The target is DNA-deoxyinosine glycosylase from Mycobacteriaceae: MTEPMREGLPPVVGEDSRVLILGSFPSECSLVAGEYYANRRNQFWQLMAALHDVDVDLPYRERVDALTDRGVALWDVVHSCRRAGSLDAKIDKATLTVNDFGPLFARHPGIRRIFVNGLTAFDLFEAKVQTELPAVRLPSSSGALPMSFADKLDRWREVV

The starting minibinder is: RIFTLAEGKEIYQAAMRKFDRLDAEYTRRGDERALAELSAEIDAFFDAFEAGRFQPLRERYVLQ

The site centres on a target helix carrying Glu28, Cys29, Leu31, Val32 and Ala33. Around it lie Arg6, on a strand, and loop residues including Thr2, Pro4, Ser27, Asn39, Arg40, Arg41 and Ser86. Every structure here, and every gain, loss or neutral effect, is a computational estimate rather than a measurement. Each binder mutant is made from and compared with the template, the best design so far.

Do methionine 16 to glutamate and phenylalanine 49 to tryptophan together weaken or strengthen the binder's grip?

Result: They greatly weaken the predicted grip. In the template, Phe49 on helix 2 rests against target Glu28, Cys29 and Val32, while Met16 on helix 1 only grazes target Arg40. The mutant cannot be placed reliably. Tryptophan may be too bulky, but the two effects cannot be separated.

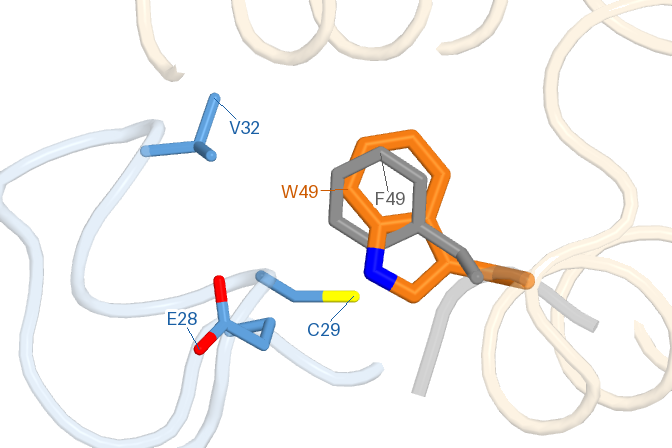
Phenylalanine 49 to tryptophan beside target Glu28, Cys29 and Val32, with the old side chain gray, the new one orange and target residues blue. In every panel, a dashed line is a polar contact in that particular model; only those that persist from model to model count as bonds in the text.

How would tyrosine 12 to serine change engagement with the target?

Result: It weakens modelled engagement. Tyr12 on binder helix 1 covers target Cys29, Val32 and Ala33. Serine is probably too small and polar to bury this patch, though the mutant's placement is uncertain.

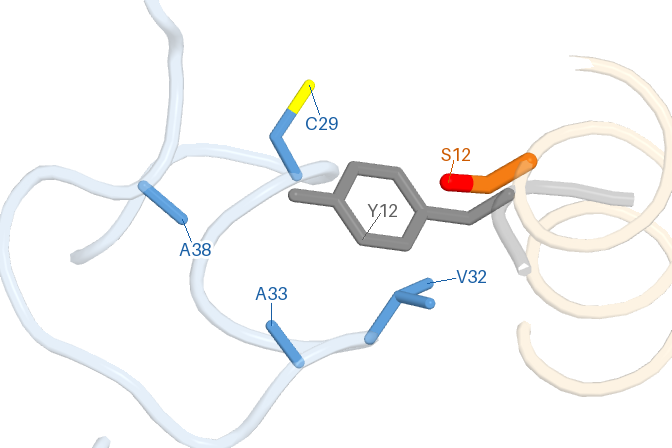
Tyrosine 12 to serine near target Cys29, Val32 and Ala33.

Does glutamate 50 to leucine make this a weaker binder?

Result: Yes, it is predicted to be far weaker. Glu50 on binder helix 2 hydrogen-bonds to target Ser27, Asn39 and Ser86, and to the backbone of Glu28 and Cys29. A leucine side chain can make none of these bonds, which may be why no dependable binding position emerges.

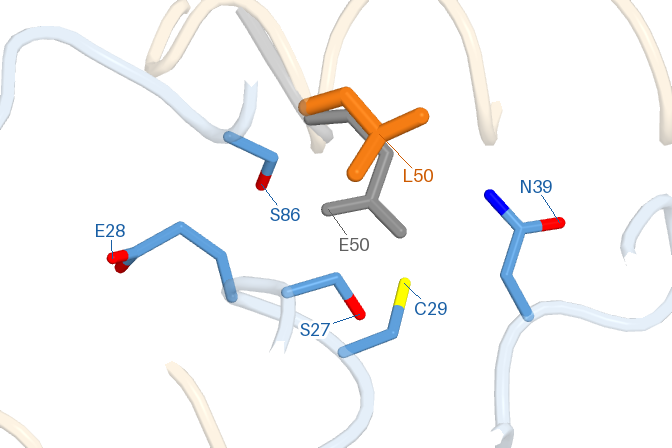
Glutamate 50 to leucine, overlaid on the template's pose, near target Ser27, Asn39 and Ser86.

Does glycine 8 to phenylalanine weaken binding?

Result: Yes, computed binding falls sharply. Gly8 on binder helix 1 just brushes target Val32. The mutant has no clear docking position, and a large ring may simply not fit there.

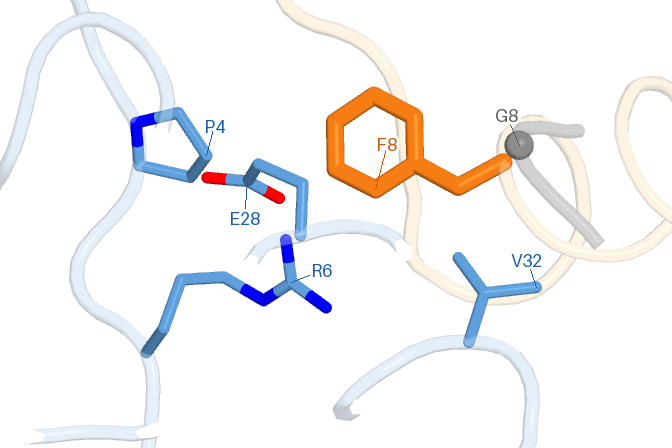
Glycine 8 to phenylalanine near target Pro4, Arg6, Glu28 and Val32.

Is phenylalanine 46 to tyrosine, with glutamate 50 to valine, a gain or a loss?

Result: Seemingly a large loss in predicted binding, with no trustworthy pose. Phe46 on binder helix 2 normally lies against target Cys29, Asn39 and Arg40. Removing the carboxylate at binder position 50 could explain the loss, as with leucine, so the tyrosine's own effect is unknown.

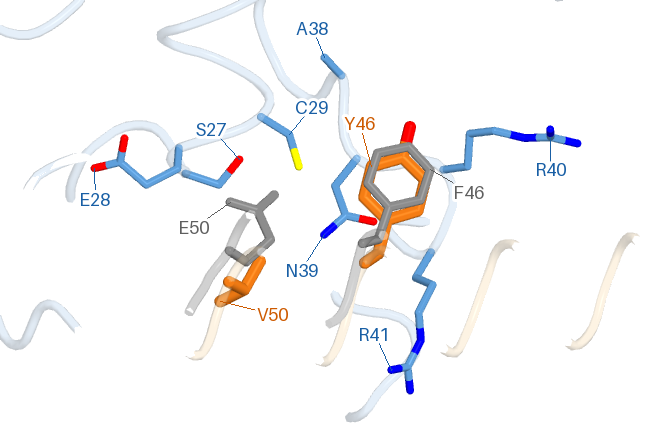
Phenylalanine 46 to tyrosine and glutamate 50 to valine near target Ser27, Cys29, Asn39 and Arg40.

Does phenylalanine 54 to tyrosine loosen or tighten the grip?

Result: It tightens the predicted grip. Phe54 on binder helix 3 hardly reaches target Glu28, whereas tyrosine hydrogen-bonds to it. The added hydroxyl likely helps by giving that acidic residue a partner. This mutant becomes the template.

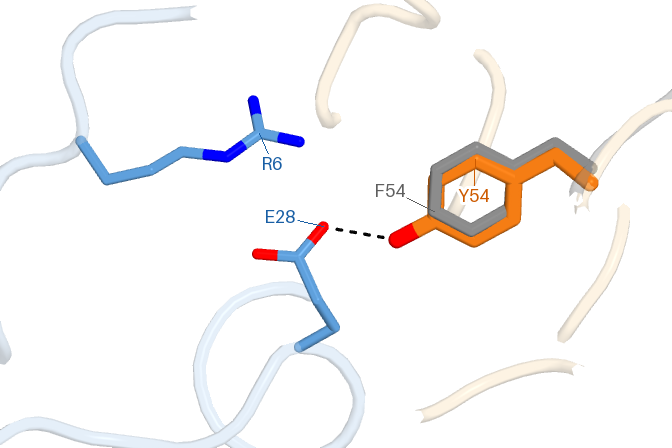
Phenylalanine 54 to tyrosine near target Arg6 and Glu28.

How would lysine 9 to valine affect engagement?

Result: It leaves modelled engagement about the same. Either side chain, on binder helix 1, leans on target Val32. Elsewhere, binder Leu5 shifts from target Arg6 to Val32, binder Tyr54 gains packing against target Glu28, and binder Glu50 loses some hydrogen bonds. These changes may cancel, and the template keeps lysine.

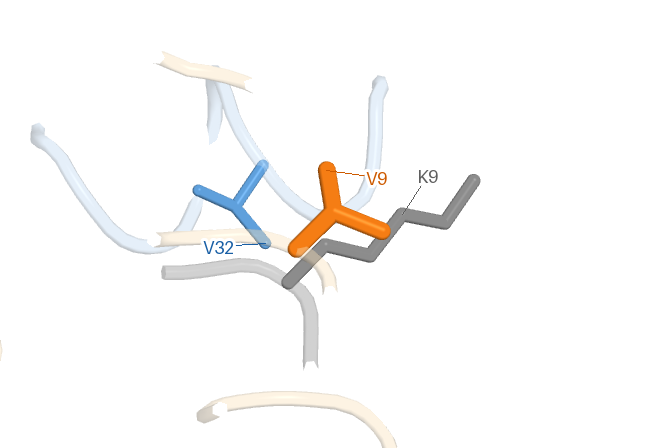
Lysine 9 to valine beside target Val32.

Does leucine 5 to aspartate give a weaker binder?

Result: Yes, a much weaker one is expected. Leu5 on binder helix 1 nestles against target Arg6 and Leu31. A short, charged side chain presumably cannot replace that packing, even near an arginine, and the mutant docks in no definite way.

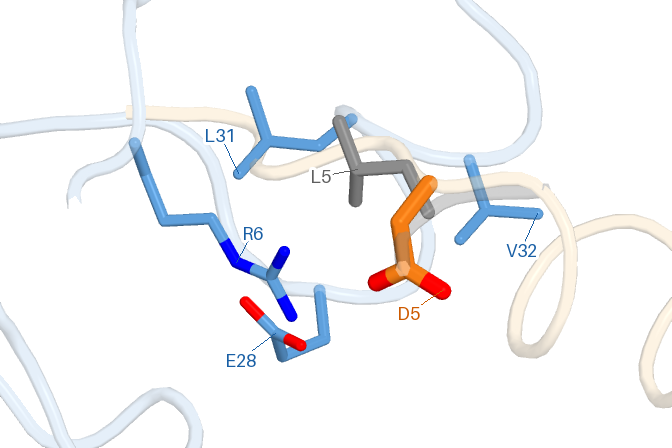
Leucine 5 to aspartate, overlaid on the template's pose, near target Arg6, Glu28 and Leu31.

Do aspartate 47 to asparagine and glutamate 50 to aspartate weaken binding?

Result: No, they strengthen predicted binding. On binder helix 2, position 47 trades a salt bridge with target Arg41 for a hydrogen bond and packing. The shorter Asp50 still bonds to target Asn39, Ser86 and the Cys29 backbone, but no longer to Ser27 or the Glu28 backbone. Binder Tyr54 also settles against target Glu28. These contacts do not clearly explain the gain, and both substitutions enter the template together.

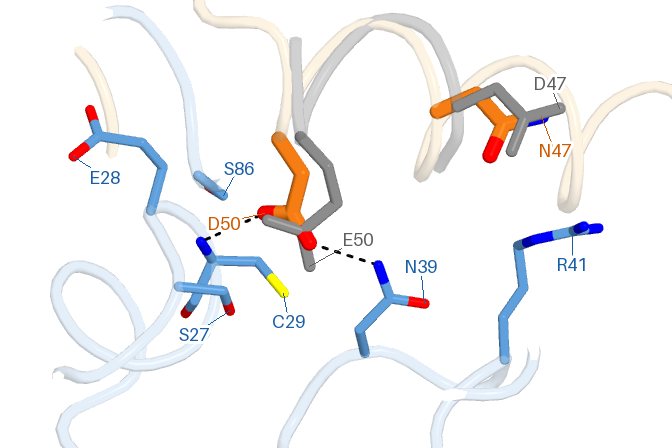
Aspartate 47 to asparagine and glutamate 50 to aspartate near target Cys29, Asn39, Arg41 and Ser86.

Is aspartate 50 to glutamate, with tyrosine 54 to arginine, a gain or a loss?

Result: Seemingly a loss in computed binding. Binder Glu50 regains its earlier side-chain bonds, and binder Arg54 forms a salt bridge with target Glu28 but sits close to target Arg6. Repulsion between the arginines, the longer acid, or both may be responsible.

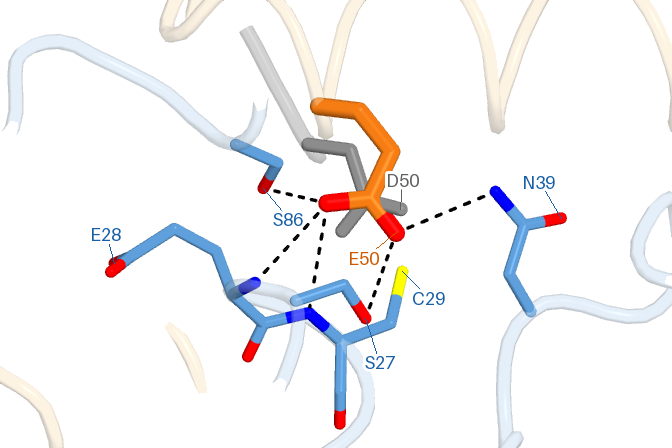
Aspartate 50 to glutamate near target Ser27, Glu28, Cys29, Asn39 and Ser86.

On the current template, does glycine 8 to phenylalanine weaken or strengthen the grip?

Result: It again weakens the predicted grip severely. Glycine's faint contact with target Val32 gives way to an uncertain pose, supporting the idea that this position has little room.

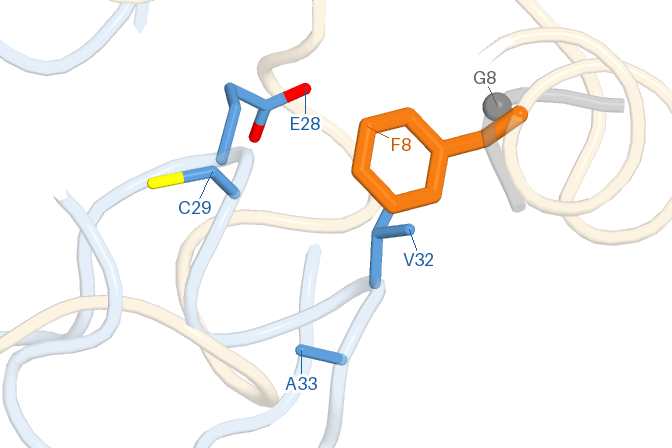
Glycine 8 to phenylalanine, overlaid on the template's pose, near target Glu28, Cys29, Val32 and Ala33.

How would phenylalanine 49 to valine change engagement?

Result: It greatly strengthens modelled engagement. Valine keeps contact with target Glu28 and Cys29 but gives up Val32. Binder Leu5 moves from target Arg6 to Val32, and binder Tyr12 leaves target Cys29. New hydrogen bonds join binder Lys9 to the target's Leu31 backbone, and the binder's Ser39 backbone to target Arg40. The smaller side chain may let both helices seat better. Val49 joins the template.

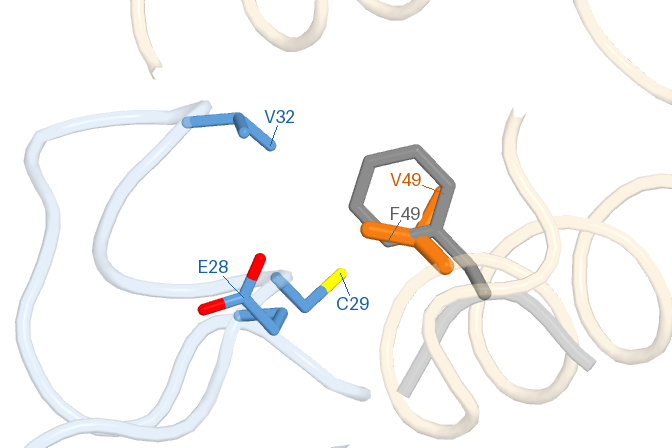
Phenylalanine 49 to valine beside target Glu28, Cys29 and Val32.

Does threonine 4 to tyrosine make this a weaker binder?

Result: Yes, far weaker by prediction. Thr4, in the binder's opening loop, makes only glancing contact with target Arg6, and the mutant has no reliable placement. The contacts do not explain so large a loss.

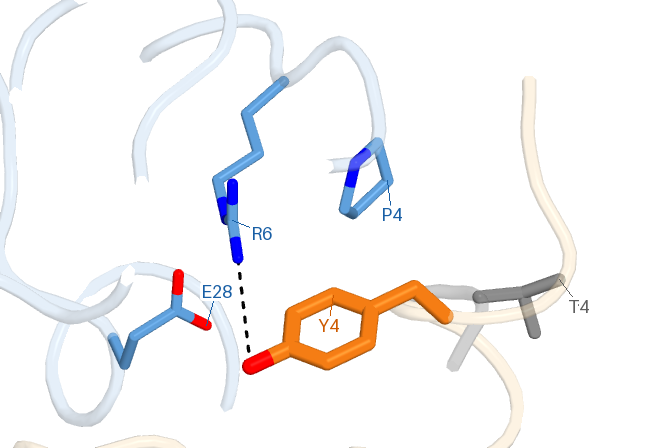
Threonine 4 to tyrosine near target Pro4, Arg6 and Glu28.

Does aspartate 50 to glutamate, on its own, weaken binding?

Result: Yes, predicted binding drops. Glutamate keeps hydrogen bonds to target Ser27 and Ser86 but loses those to Asn39 and the Cys29 backbone. Binder Asn47 also loses its bond to target Asn39. With charge unchanged, the shorter acid appears to fit this template better.

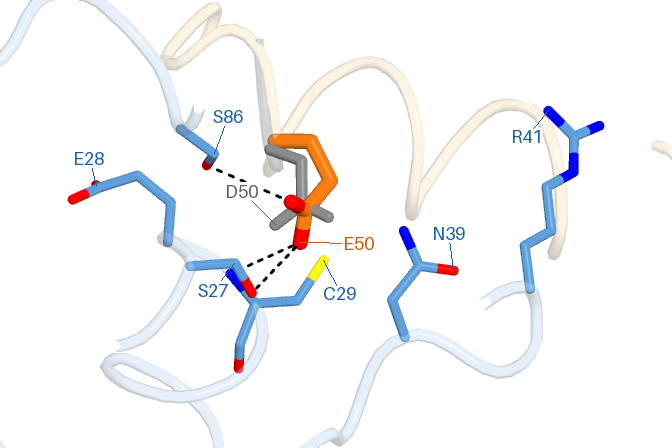
Aspartate 50 to glutamate near target Ser27, Cys29, Asn39, Arg41 and Ser86.

Is isoleucine 2 to alanine a gain or a loss?

Result: Seemingly neither, as computed binding is about level. In the binder's opening loop, alanine still meets target Pro4 but no longer Thr2, suggesting that the lost contact matters little. The template keeps isoleucine.

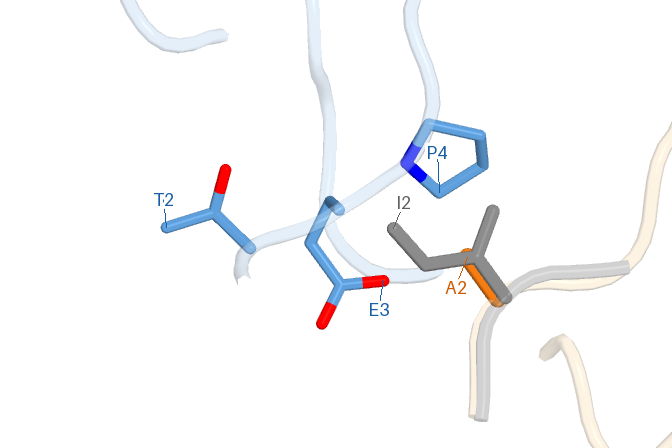
Isoleucine 2 to alanine beside target Thr2, Glu3 and Pro4.

Does valine 49 to tyrosine loosen or tighten the grip?

Result: It greatly loosens the predicted grip. Valine fits against target Glu28 and Cys29, while the tyrosine mutant finds no convincing pose. Crowding is the likely cause, consistent with phenylalanine trailing valine and with the poor showing of the mutant carrying tryptophan here.

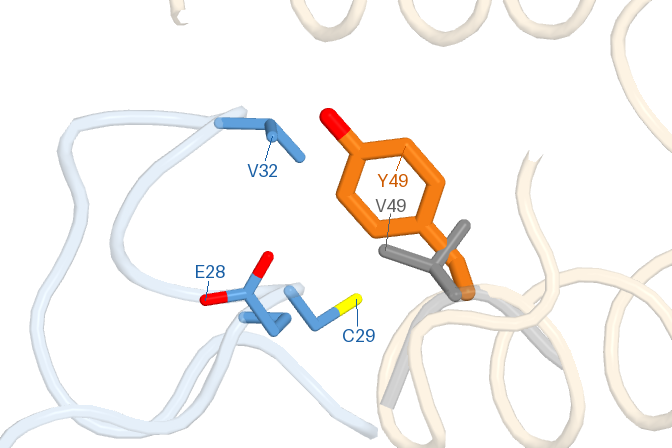
Valine 49 to tyrosine, overlaid on the template's pose, beside target Glu28, Cys29 and Val32.

How would serine 39 to tryptophan alter engagement?

Result: It weakens modelled engagement. Ser39 on binder helix 2 hydrogen-bonds to target Arg40 through both backbone and side chain. Tryptophan only skims that arginine, and binder Ile42 loses contact with it too, so the bulky ring probably disrupts the local fit.

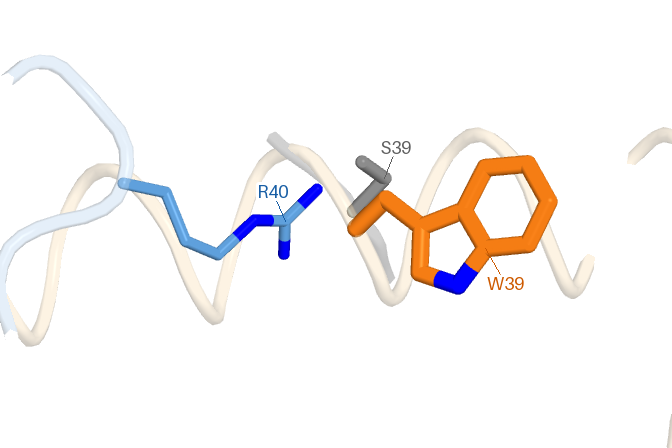
Serine 39 to tryptophan beside target Arg40.

Does phenylalanine 3 to isoleucine give a weaker binder?

Result: Yes, it is predicted to be weaker. This binder loop residue keeps its backbone hydrogen bond to target Arg6, but binder Lys9 loses its bond to the target's Leu31 backbone. The ring may help indirectly by positioning helix 1.

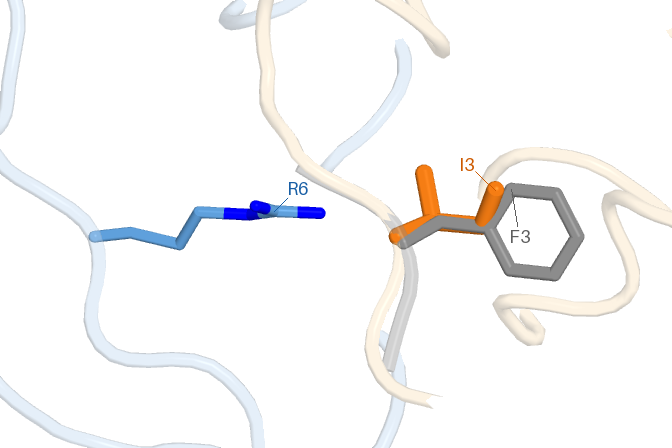
Phenylalanine 3 to isoleucine beside target Arg6.

The best design overall combines aspartate 47 to asparagine, phenylalanine 49 to valine, glutamate 50 to aspartate and phenylalanine 54 to tyrosine. It is predicted to bind far better than the start, with a confidently modelled interface.

Its sequence is: RIFTLAEGKEIYQAAMRKFDRLDAEYTRRGDERALAELSAEIDAFFNAVDAGRYQPLRERYVLQ

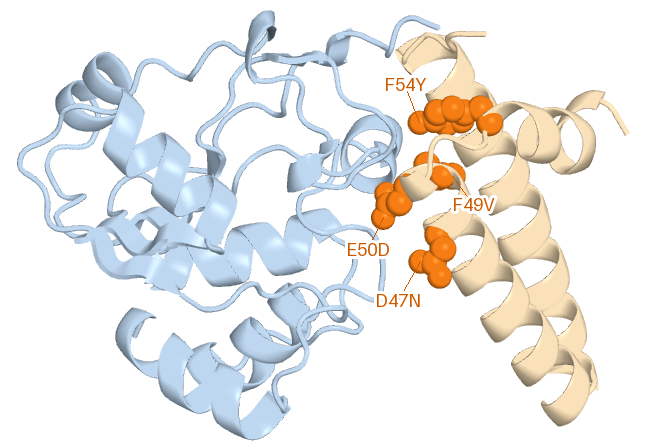
The whole final complex, with the target pale blue, the binder pale orange and side chains that differ from the start as orange spheres.

Against this target, the predictions favor an acid at binder position 50, preferably aspartate, bonding to target Ser27, Asn39, Ser86 and the Cys29 backbone. Along the target helix, they favor compact Val49, nonpolar Leu5, aromatic Tyr12 and glycine at position 8, with Tyr54 offering a hydroxyl to target Glu28. Small, polar Ser39 suits target Arg40, and Phe3 seems to give indirect support. Binder Phe46 and Asn47 meet target Asn39, though neither is tested alone, while positions 2 and 9 tolerate the substitutions tried.

The predictions disfavor aromatic rings at binder positions 4, 8, 39 and 49, aspartate at 5, serine at 12, isoleucine at 3 and a nonpolar side chain at 50.